# Reading a Binder Against a MerR-Type Target

Our target is a HTH merR-type domain-containing protein from Actinomycetes, possibly one domain of a longer chain. MerR-type proteins are generally DNA-binding regulators of transcription.

Target sequence: MPATLEFDTDVKVKRSIRRRSMKIGELAARTGVSPRLIRYYEQQGLLVADRAANGYRAYTEQHVERVDRVAGLVQAGIPTRLVKVLLDAEDAAERKDPTCPREVAAQLAEELVGVQARIDCLTRSRDTIRDFLMATQHEILLRDTPAPPTPLPR

The site is mostly helical. One part is rich in arginine, with Arg36 and Arg39 beside Pro35 and Tyr40. A second runs through Ala28, Ala29, Gly32 and Val33, a third through Pro79, Thr80 and Arg81, and a fourth along the helix from Glu110 to Ser125.

The binder is a 92-residue minibinder, and its starting form is the first parent sequence.

Starting binder: NSLDIAQGLAETAEALRDRARAGAAPGDAELDALVSRYNRQLAALNAELRKRPEDLDDDGEDTEEDRAFFRLMQQAEEDMLEFSRQVAIIKQ

Structure prediction before any mutation:
Amino acid sequence: MPATLEFDTDVKVKRSIRRRSMKIGELAARTGVSPRLIRYYEQQGLLVADRAANGYRAYTEQHVERVDRVAGLVQAGIPTRLVKVLLDAEDAAERKDPTCPREVAAQLAEELVGVQARIDCLTRSRDTIRDFLMATQHEILLRDTPAPPTPLPR
Amino acid sequence: NSLDIAQGLAETAEALRDRARAGAAPGDAELDALVSRYNRQLAALNAELRKRPEDLDDDGEDTEEDRAFFRLMQQAEEDMLEFSRQVAIIKQ
């Protein structure tokens, strides 16, 4: 492939100029994920930062997409070890290789049961709060809340 | 600080693991209370980490505090995986 030789120097320079990189602070602002958590994801193998010429971590738009996906799964209550499995499976599916080891599938099924158990516990907590508000004649505070109300900040 | 919240999270996860190992099922009042505490601790951790976006322009190595935080998060996650395993066994 001759397109990557010395005669492509202007193309490489233009590609580098067009390629946008960002530091961890901008990545954090773009994704709503703290820098400490982004470093945790990196330590867990979910993200690999590039290194800029000055030695600082550099991130691209692909990293924004990755962190958004990781955070979505983690916020769903999936441990990072299983998040890595899910991401690897998604990558394999893109290559039209849909295999998943039985042991991994079993672990995901167990986590699903655990997630459902936590949902059930929280639902009882919500119902307790709702029942208390009804019993104390404050049901107006429940009006127009199609999703379960939460008294705690998120 | 975020390290203190992570410590509490890990302790709650351990308690959840231990209750499930002892045979507690969803609906057990103590188990439900621990799940609620865990959820509040996660929310508090996320809020704390948003307040102080540490090292925004710094590419320094992980600090000892960072490493301690990572260990606590790993411990909590392992305990929650065990919680899930035990709940799945009970549901059988």
């Amino acid at each position: 492939m001759p397109a990557t030789l010395e005669f492509d120097t202007d193309v490489k320079v233009k590609r580098s100029i067009r390629r946008r990189s960002m530091k961890i602070g901008e990545l954090a602002a773009r994704t709503g994920v703290s820098p400490r958590l982004i470093r945790y994801y990196e330590q867990q193998g979910l993200l690999v930062a590039d290194r800029a010429a000055n030695g600082y971590r550099a991130y691209t738009e692909q990293h924004v997409e990755r962190v958004d996906r990781v955070a979505g799964l983690v916020q769903a209550g999936i441990p990072t070890r299983l998040v890595k499995v899910l991401l690897d499976a998604e990558d394999a599916a893109e290559r039209k290789d849909p295999t998943c080891p039985r042991e991994v599938a079993a672990q995901l099924a167990e986590e699903l049961v655990g997630v459902q158990a936590r949902i059930d516990c929280l639902t009882r907590s919500r119902d307790t709060i709702r029942d208390f508000l009804m019993a104390t004649q404050h049901e107006i505070l429940l009006r127009d809340t199609p999703a379960p109300p939460t008294p705690l900040p998120r | 600080n975020s390290l203190d919240i992570a410590q509490g999270l890990a302790e709650t996860a351990e308690a959840l693991r231990d209750r499930a190992r002892a045979g507690a099922a969803p609906g057990d009042a103590e188990l439900d209370a621990l799940v609620s505490r865990y959820n509040r601790q996660l929310a508090a951790l996320n809020a704390e980490l948003r307040k102080r976006p540490e090292d925004l322009d710094d590419d320094g190595e992980d600090t000892e505090e960072d490493r301690a935080f990572f260990r606590l998060m790993q411990q909590a996650e392992e305990d929650m995986l065990e919680f899930s395993r035990q709940v799945a066994i009970i549901k059988q």

Nothing here is measured: the structures are computed, and every effect we discuss rests on how a structure prediction model scores the interface.

## 1. Ser2Trp + Phe69Gln + Met80Glu

Q: In the parent sequence, the binder's Ser2 (helix 1) hydrogen-bonds to target Arg36, Phe69 (helix 4) packs against that same arginine, and Met80 (helix 4) rests on target Arg118. Any binding penalty from Ser2Trp + Phe69Gln + Met80Glu?

A: Yes, a large one is predicted, so the parent sequence stays. The model cannot place this mutant reliably, which leaves no new contacts to read. One plausible factor is the loss of Phe69's aromatic surface, but three mutations arrive together and none can be singled out.

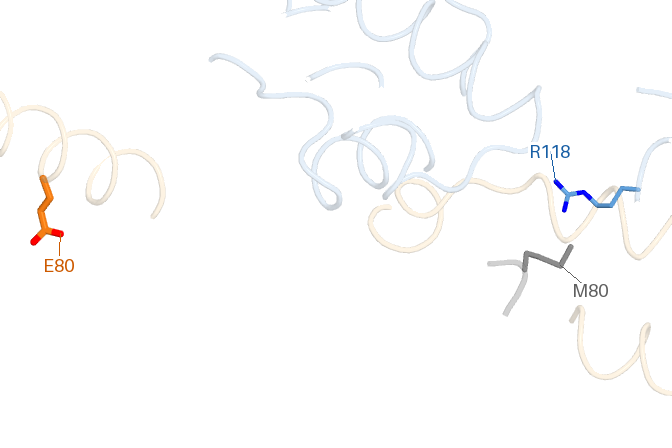
Met80Glu near target Arg118, with the old side chain gray, the new one orange and the target blue, the mutant laid onto the earlier pose. Each close-up shows one of several predicted models, with close polar atoms joined by dashes; the text goes by what most predictions agree on, which may be fewer bonds.

## 2. Pro26Ser + Asp62Val

Q: Two loop residues change. The binder's Pro26 packs on target Ala117, while Asp62 has only slight contact with target Arg39 and Arg57. Is the Pro26Ser + Asp62Val mutant worth synthesizing if my goal is tighter binding?

A: No, it is predicted to bind far worse, and the parent sequence is kept. The modelled complex is too uncertain to show what either new side chain does. The contacts do not explain so large a drop.

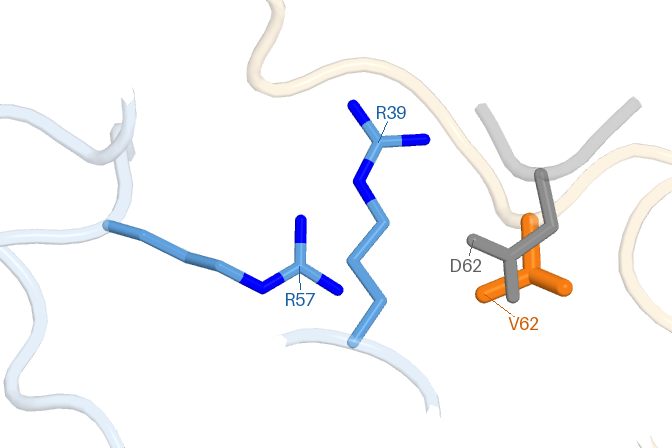
Asp62Val beside target Arg39 and Arg57.

## 3. Pro53Met + Phe69Arg

Q: The binder's Pro53, in helix 3, packs on target Pro35, and Phe69, in helix 4, covers target Arg36. True or false: Pro53Met + Phe69Arg makes the binder a weaker binder of the target?

A: True, and by a wide margin, according to the prediction. The parent sequence stands. No trustworthy arrangement emerges for the mutant, so its contacts are unknown. Placing an arginine where Phe69 met target Arg36 probably sets like charges against each other, though Pro53Met may share the blame.

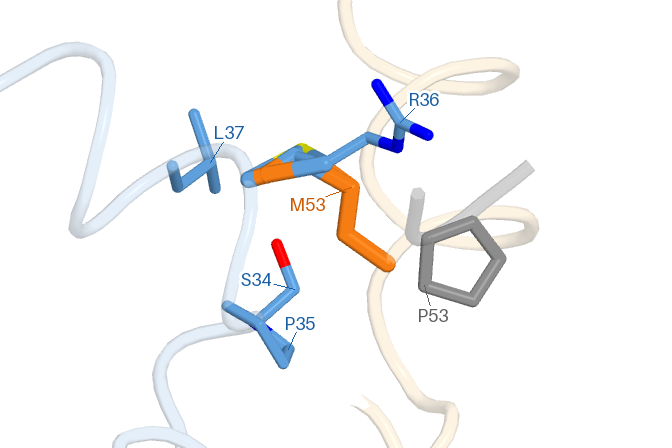
Pro53Met near target Ser34, Pro35, Arg36 and Leu37.

## 4. Arg40Met + Asp62Gln + Phe70Glu

Q: The binder's Arg40 (helix 2) has no steady partner, and Asp62 (loop) lightly meets target Arg39 and Arg57. Phe70 (helix 4) packs on target Arg39, Tyr40 and Gln43. How is binding affected by Arg40Met + Asp62Gln + Phe70Glu?

A: Negatively, the model predicts, so we keep the parent sequence. Glu70 still packs on target Tyr40 and Gln43 but loses Arg39, and Gln62 holds nothing steadily. Elsewhere, the binder's Asn46 gains packing on target Gln75. The likely reason is the loss of Phe70's aromatic bulk, although the mutations were not separated.

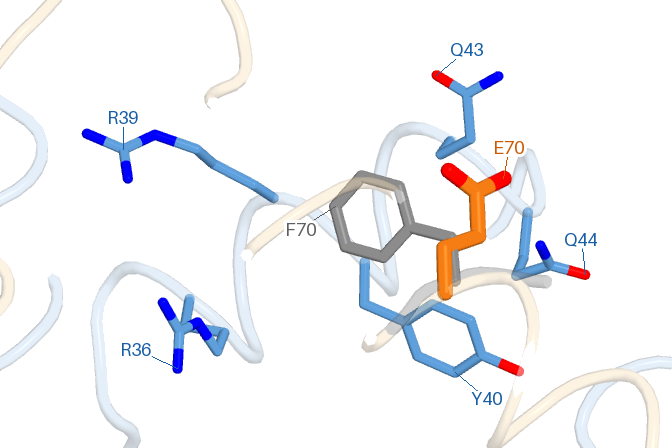
Phe70Glu among target Arg36, Arg39, Tyr40, Gln43 and Gln44.

## 5. Asp57Val + Gln74Phe + Glu77Arg

Q: The binder's Asp57 (helix 3) touches nothing steadily, and Gln74 (helix 4) only grazes target Tyr40, Gln43 and Gln44. Glu77 (helix 4) is busier: it hydrogen-bonds to target Tyr40 and Thr80 and packs on both, and on Pro79. Any binding penalty from Asp57Val + Gln74Phe + Glu77Arg?

A: Yes, a severe one is predicted, and the parent sequence remains. The mutant has no dependable pose. Glu77Arg removes the residue with the most contacts and reverses its charge, which may matter most, but the other two mutations cannot be excluded.

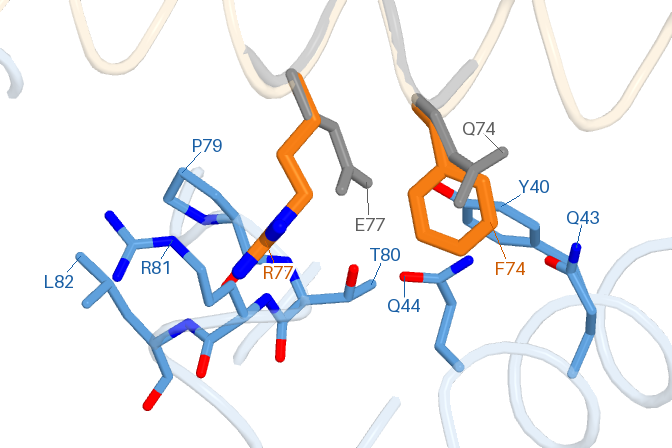
Glu77Arg and Gln74Phe near target Tyr40, Gln43, Gln44, Pro79, Thr80, Arg81 and Leu82, the mutant laid onto the earlier pose.

## 6. Val35Met + Lys51Tyr + Asp59Glu

Q: The binder's Val35 (helix 2) packs on target Arg118, Cys121 and Leu122. Lys51 (loop) has no steady contact, and Asp59 (loop) packs on target Tyr56 and Arg57. Is the Val35Met + Lys51Tyr + Asp59Glu mutant worth synthesizing if my goal is tighter binding?

A: Yes, likely worth it: binding is predicted to improve, and this mutant becomes the parent sequence. Tyr51 now packs on target Ala28, Ala29, Gly32 and Val33, with a backbone-to-backbone hydrogen bond to Gly32. Met35 keeps Arg118 and Cys121, while Glu59 hydrogen-bonds to Tyr56. The new aromatic surface at 51 probably helps, though the gain belongs to the trio.

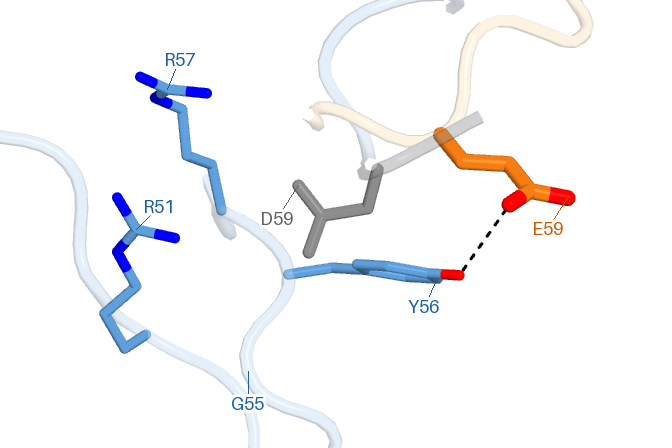
Asp59Glu near target Arg51, Gly55, Tyr56 and Arg57.

## 7. Ser2Val + Asn46Tyr + Asp62Glu

Q: In the new parent sequence, the binder's Ser2 hydrogen-bonds to target Arg36. Asn46 (helix 2) packs on target Gln75 and hydrogen-bonds to its backbone, and Asp62 forms salt bridges with target Arg39 and Arg57. True or false: Ser2Val + Asn46Tyr + Asp62Glu makes the binder a weaker binder of the target?

A: False; its predicted binding barely shifts, and the parent sequence is retained. Val2 only skims Arg36, and Glu62 only skims Arg39. Tyr46 packs on target Leu37, Val74 and Gln75. Perhaps Tyr46's larger surface offsets the lost polar contacts.

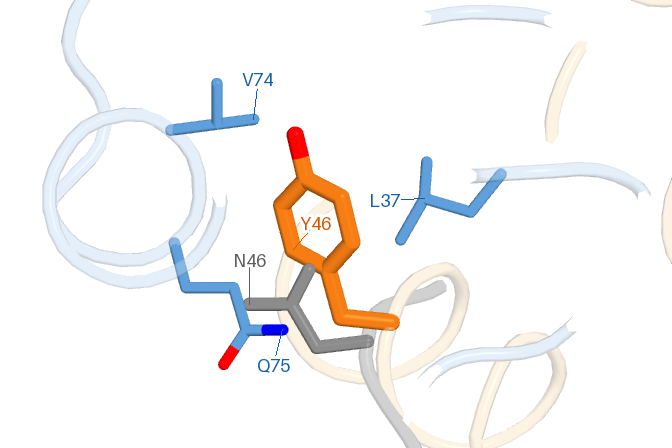
Asn46Tyr with target Leu37, Val74 and Gln75.

## 8. Asn39Val + Asp58Ser

Q: The binder's Asn39 (helix 2) lightly meets target Arg118 and Leu122. Asp58 (loop) packs on target Ile24 and Pro35 and forms a salt bridge with target Arg39. How is binding affected by Asn39Val + Asp58Ser?

A: It isn't, really, in the prediction, so the parent sequence carries on. Val39 packs on Leu122, but Ser58 keeps only Pro35. Meanwhile, the backbone of the binder's Glu59 hydrogen-bonds to target Arg39, and Gln74 reaches target Gln44. These gains may compensate for the lost salt bridge.

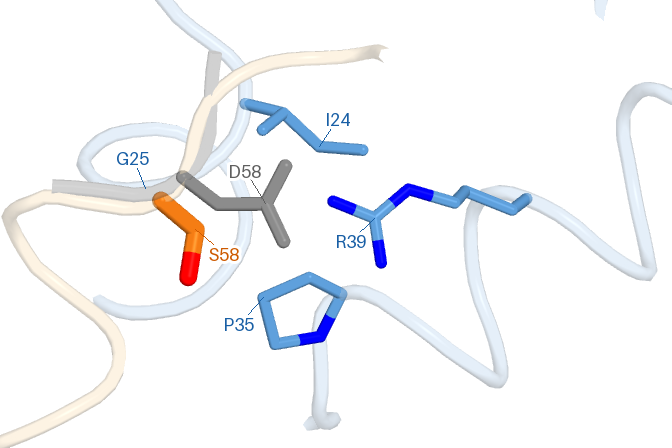
Asp58Ser near target Ile24, Gly25, Pro35 and Arg39.

## 9. Leu3Lys + Tyr51Phe + Leu81Gln

Q: The binder's Leu3 (helix 1) just meets target Arg36, and Leu81 (helix 4) packs on target Arg81. Tyr51 lies over target Ala28, Ala29, Gly32 and Val33. Any binding penalty from Leu3Lys + Tyr51Phe + Leu81Gln?

A: None, and no bonus either, the model expects; the parent sequence holds its place. Phe51 keeps every contact of Tyr51, including the backbone pairing with Gly32. Gln81 has only weak contact with target Arg81 and Glu111, and Lys3 changes little. Aromatic surface, rather than the hydroxyl, seems to be what counts at 51.

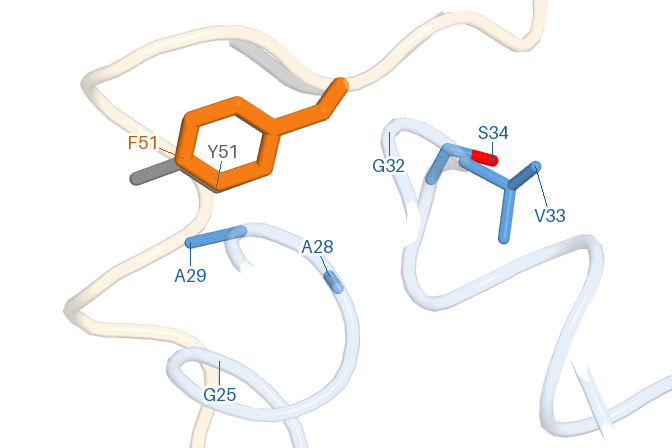
Tyr51Phe against target Gly25, Ala28, Ala29, Gly32, Val33 and Ser34.

## 10. Gly27Asp + Asp32Trp

Q: The binder's Gly27 (loop) comes close to target Arg124, and Asp32 (helix 2) forms a salt bridge with it. Is the Gly27Asp + Asp32Trp mutant worth synthesizing if my goal is tighter binding?

A: Probably not; predicted binding looks unchanged, and the parent sequence stays. Trp32 finds no steady partner, and Asp27 touches Arg124 only lightly. The salt bridge from Asp32 therefore appears to contribute little, unless Asp27's negative charge partly stands in for it.

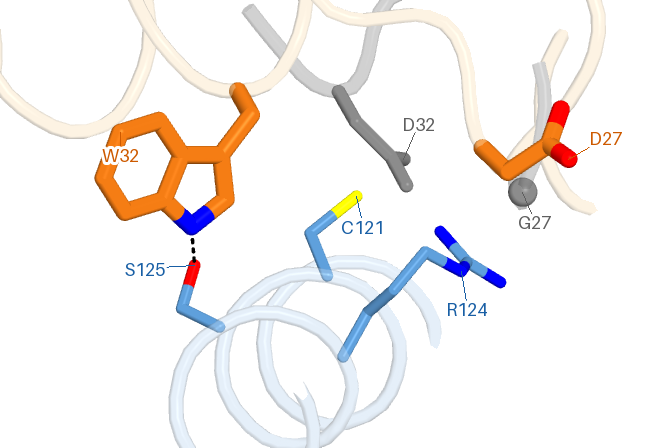
Asp32Trp and Gly27Asp near target Cys121, Arg124 and Ser125.

## 11. Tyr38Leu + Asp66Gly

Q: The binder's Tyr38 (helix 2) makes slight contact with target Arg118. Asp66 (helix 4) forms salt bridges with target Arg36 and Arg39. True or false: Tyr38Leu + Asp66Gly makes the binder a weaker binder of the target?

A: True; it is predicted to become much weaker, so the parent sequence is kept. The binder shifts on the target, and neither new residue holds a steady contact. The binder's Asp58 also loses its salt bridge with Arg39. Removing Asp66's negative charge from between two arginines is the likelier cause, but Tyr38Leu is not ruled out.

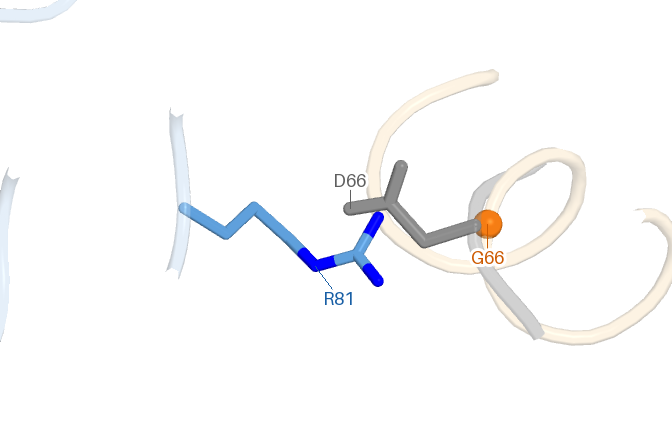
Asp66Gly with target Arg81 drawn, the old binder laid onto the new pose.

## 12. Asp62Val + Leu81Met

Q: The binder's Asp62 forms salt bridges with target Arg39 and Arg57, and Leu81 packs on target Arg81. How is binding affected by Asp62Val + Leu81Met?

A: Positively, by prediction, and this mutant becomes the parent sequence. Val62 packs on Arg39, while Met81 packs on target Pro79, Arg81 and Leu82. The binder's Gln74 also gains a hydrogen bond to target Gln44. Met81's broader nonpolar contact may contribute, but the pair was not split. Asp62Val also appeared in the much weaker mutant with Pro26Ser, so it is no guaranteed gain.

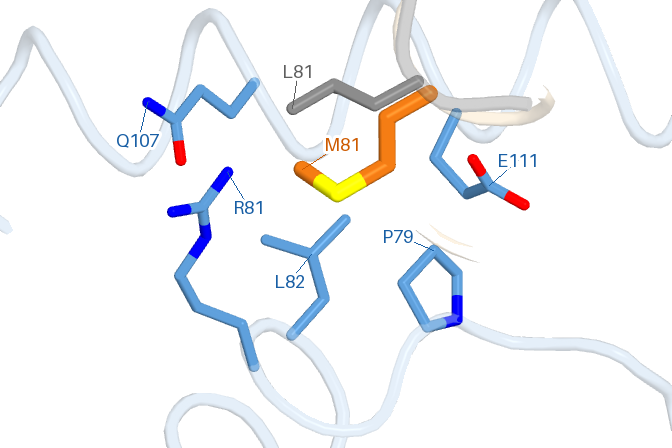
Leu81Met near target Pro79, Arg81, Leu82, Gln107 and Glu111.

## 13. Asp55Leu + Asp66Tyr

Q: The binder's Asp55 (helix 3) packs on target Pro35, and Asp66 forms salt bridges with target Arg36 and Arg39. Any binding penalty from Asp55Leu + Asp66Tyr?

A: Yes, a heavy one is predicted, and the parent sequence survives. The model offers no settled pose to interpret. Two negative charges leave an arginine-rich area, which probably hurts; which loss matters more is not shown.

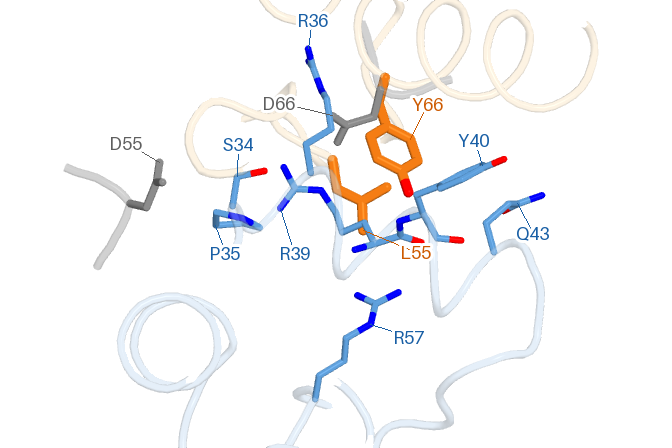
Asp55Leu and Asp66Tyr near target Ser34, Pro35, Arg36, Arg39, Tyr40, Gln43 and Arg57, the mutant laid onto the earlier pose.

## 14. Asp32Phe + Gly60Phe

Q: The binder's Asp32 packs on target Cys121 and forms a salt bridge with target Arg124. The backbone of Gly60 (loop) hydrogen-bonds to target Arg57. Is the Asp32Phe + Gly60Phe mutant worth synthesizing if my goal is tighter binding?

A: No, it probably binds worse, the model says, and the parent sequence remains. Phe32 packs on Cys121 and Arg124. Phe60 packs on target Ile24, Arg39, Glu42 and Arg57, but the binder's Asp58 loses its packing on Ile24 and Pro35. Phe60's bulk may disturb its neighbors, so added contact need not mean a better fit.

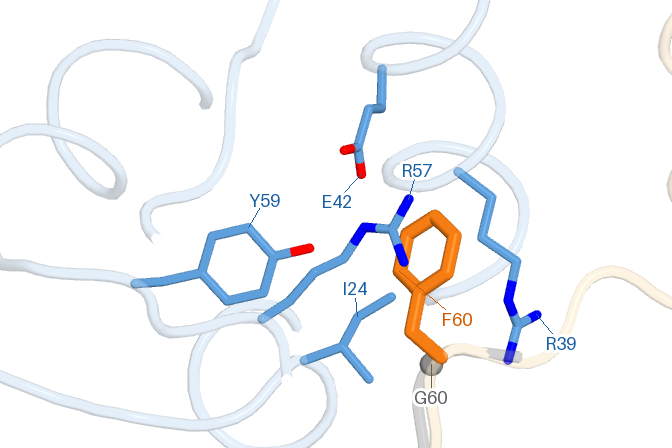
Gly60Phe near target Ile24, Arg39, Glu42, Arg57 and Tyr59.

## 15. Asp55Phe + Glu77Arg

Q: The binder's Asp55 packs on target Pro35. Glu77 packs on target Pro79 and Thr80, with hydrogen bonds to Thr80's side chain and backbone. True or false: Asp55Phe + Glu77Arg makes the binder a weaker binder of the target?

A: True; a large loss is predicted, and the parent sequence is unchanged. The pose moves. Phe55 still packs on Pro35, but Arg77 has no steady contact, and the binder's Asn46 lets go of target Gln75. Loss of Glu77's hydrogen bonds is a reasonable suspect, without being isolated.

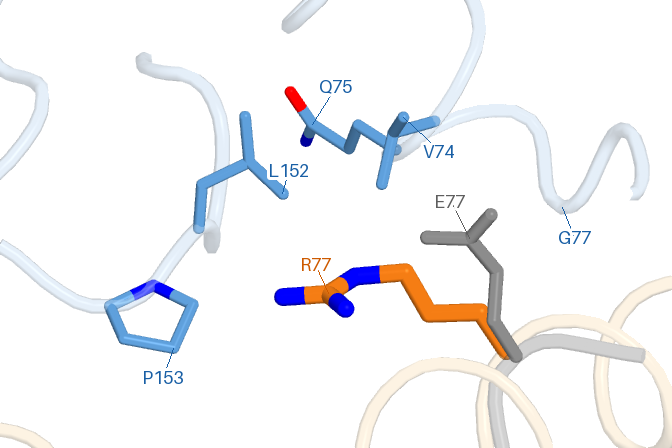
Glu77Arg with target Val74, Gln75, Gly77, Leu152 and Pro153 drawn, the old binder laid onto the new pose.

## The overall best

The best sequence is the Asp62Val + Leu81Met mutant, which also carries Val35Met, Lys51Tyr and Asp59Glu. It is predicted to bind far better than the starting binder.

Final binder: NSLDIAQGLAETAEALRDRARAGAAPGDAELDALMSRYNRQLAALNAELRYRPEDLDDEGEVTEEDRAFFRLMQQAEEDMMEFSRQVAIIKQ

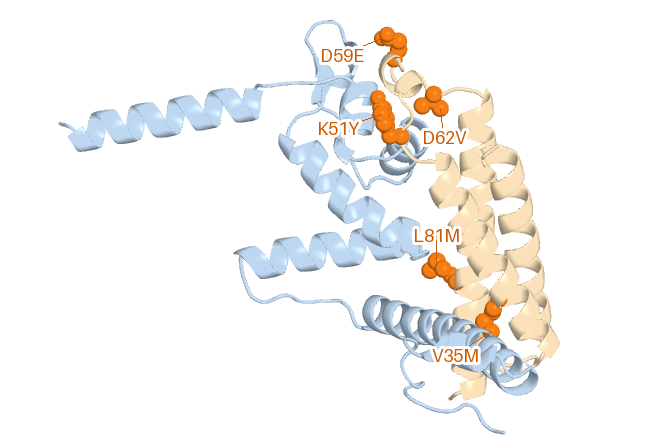
The whole final complex, with the target pale blue, the binder pale orange and the side chains that differ from the start as orange spheres.

## What this target wants from a binder

The predictions favor negative charge facing target Arg36 and Arg39. Asp66 is the clearest case: both mutants that lose it fall far, though each carries a second mutation. Beside it, they favor aromatic residues at 69 and 70, where polar or charged replacements accompany every loss.

At 77, they favor keeping glutamate against target Pro79 and Thr80; arginine appears in two much weaker mutants. At 51, an aromatic suits the small target residues Ala28, Ala29 and Gly32, and Tyr and Phe look equivalent. At 81, methionine is part of a gain, while glutamine is tolerated in company.

Other positions are more forgiving or less clear. Asp32 can apparently give up its salt bridge, and Asp58 can become serine when other contacts adjust. Position 62 depends on its partners, so it supports no firm rule. What to avoid is positive charge at 69 or 77, loss of Asp66, and the assumption that extra bulk, as at 60, must help.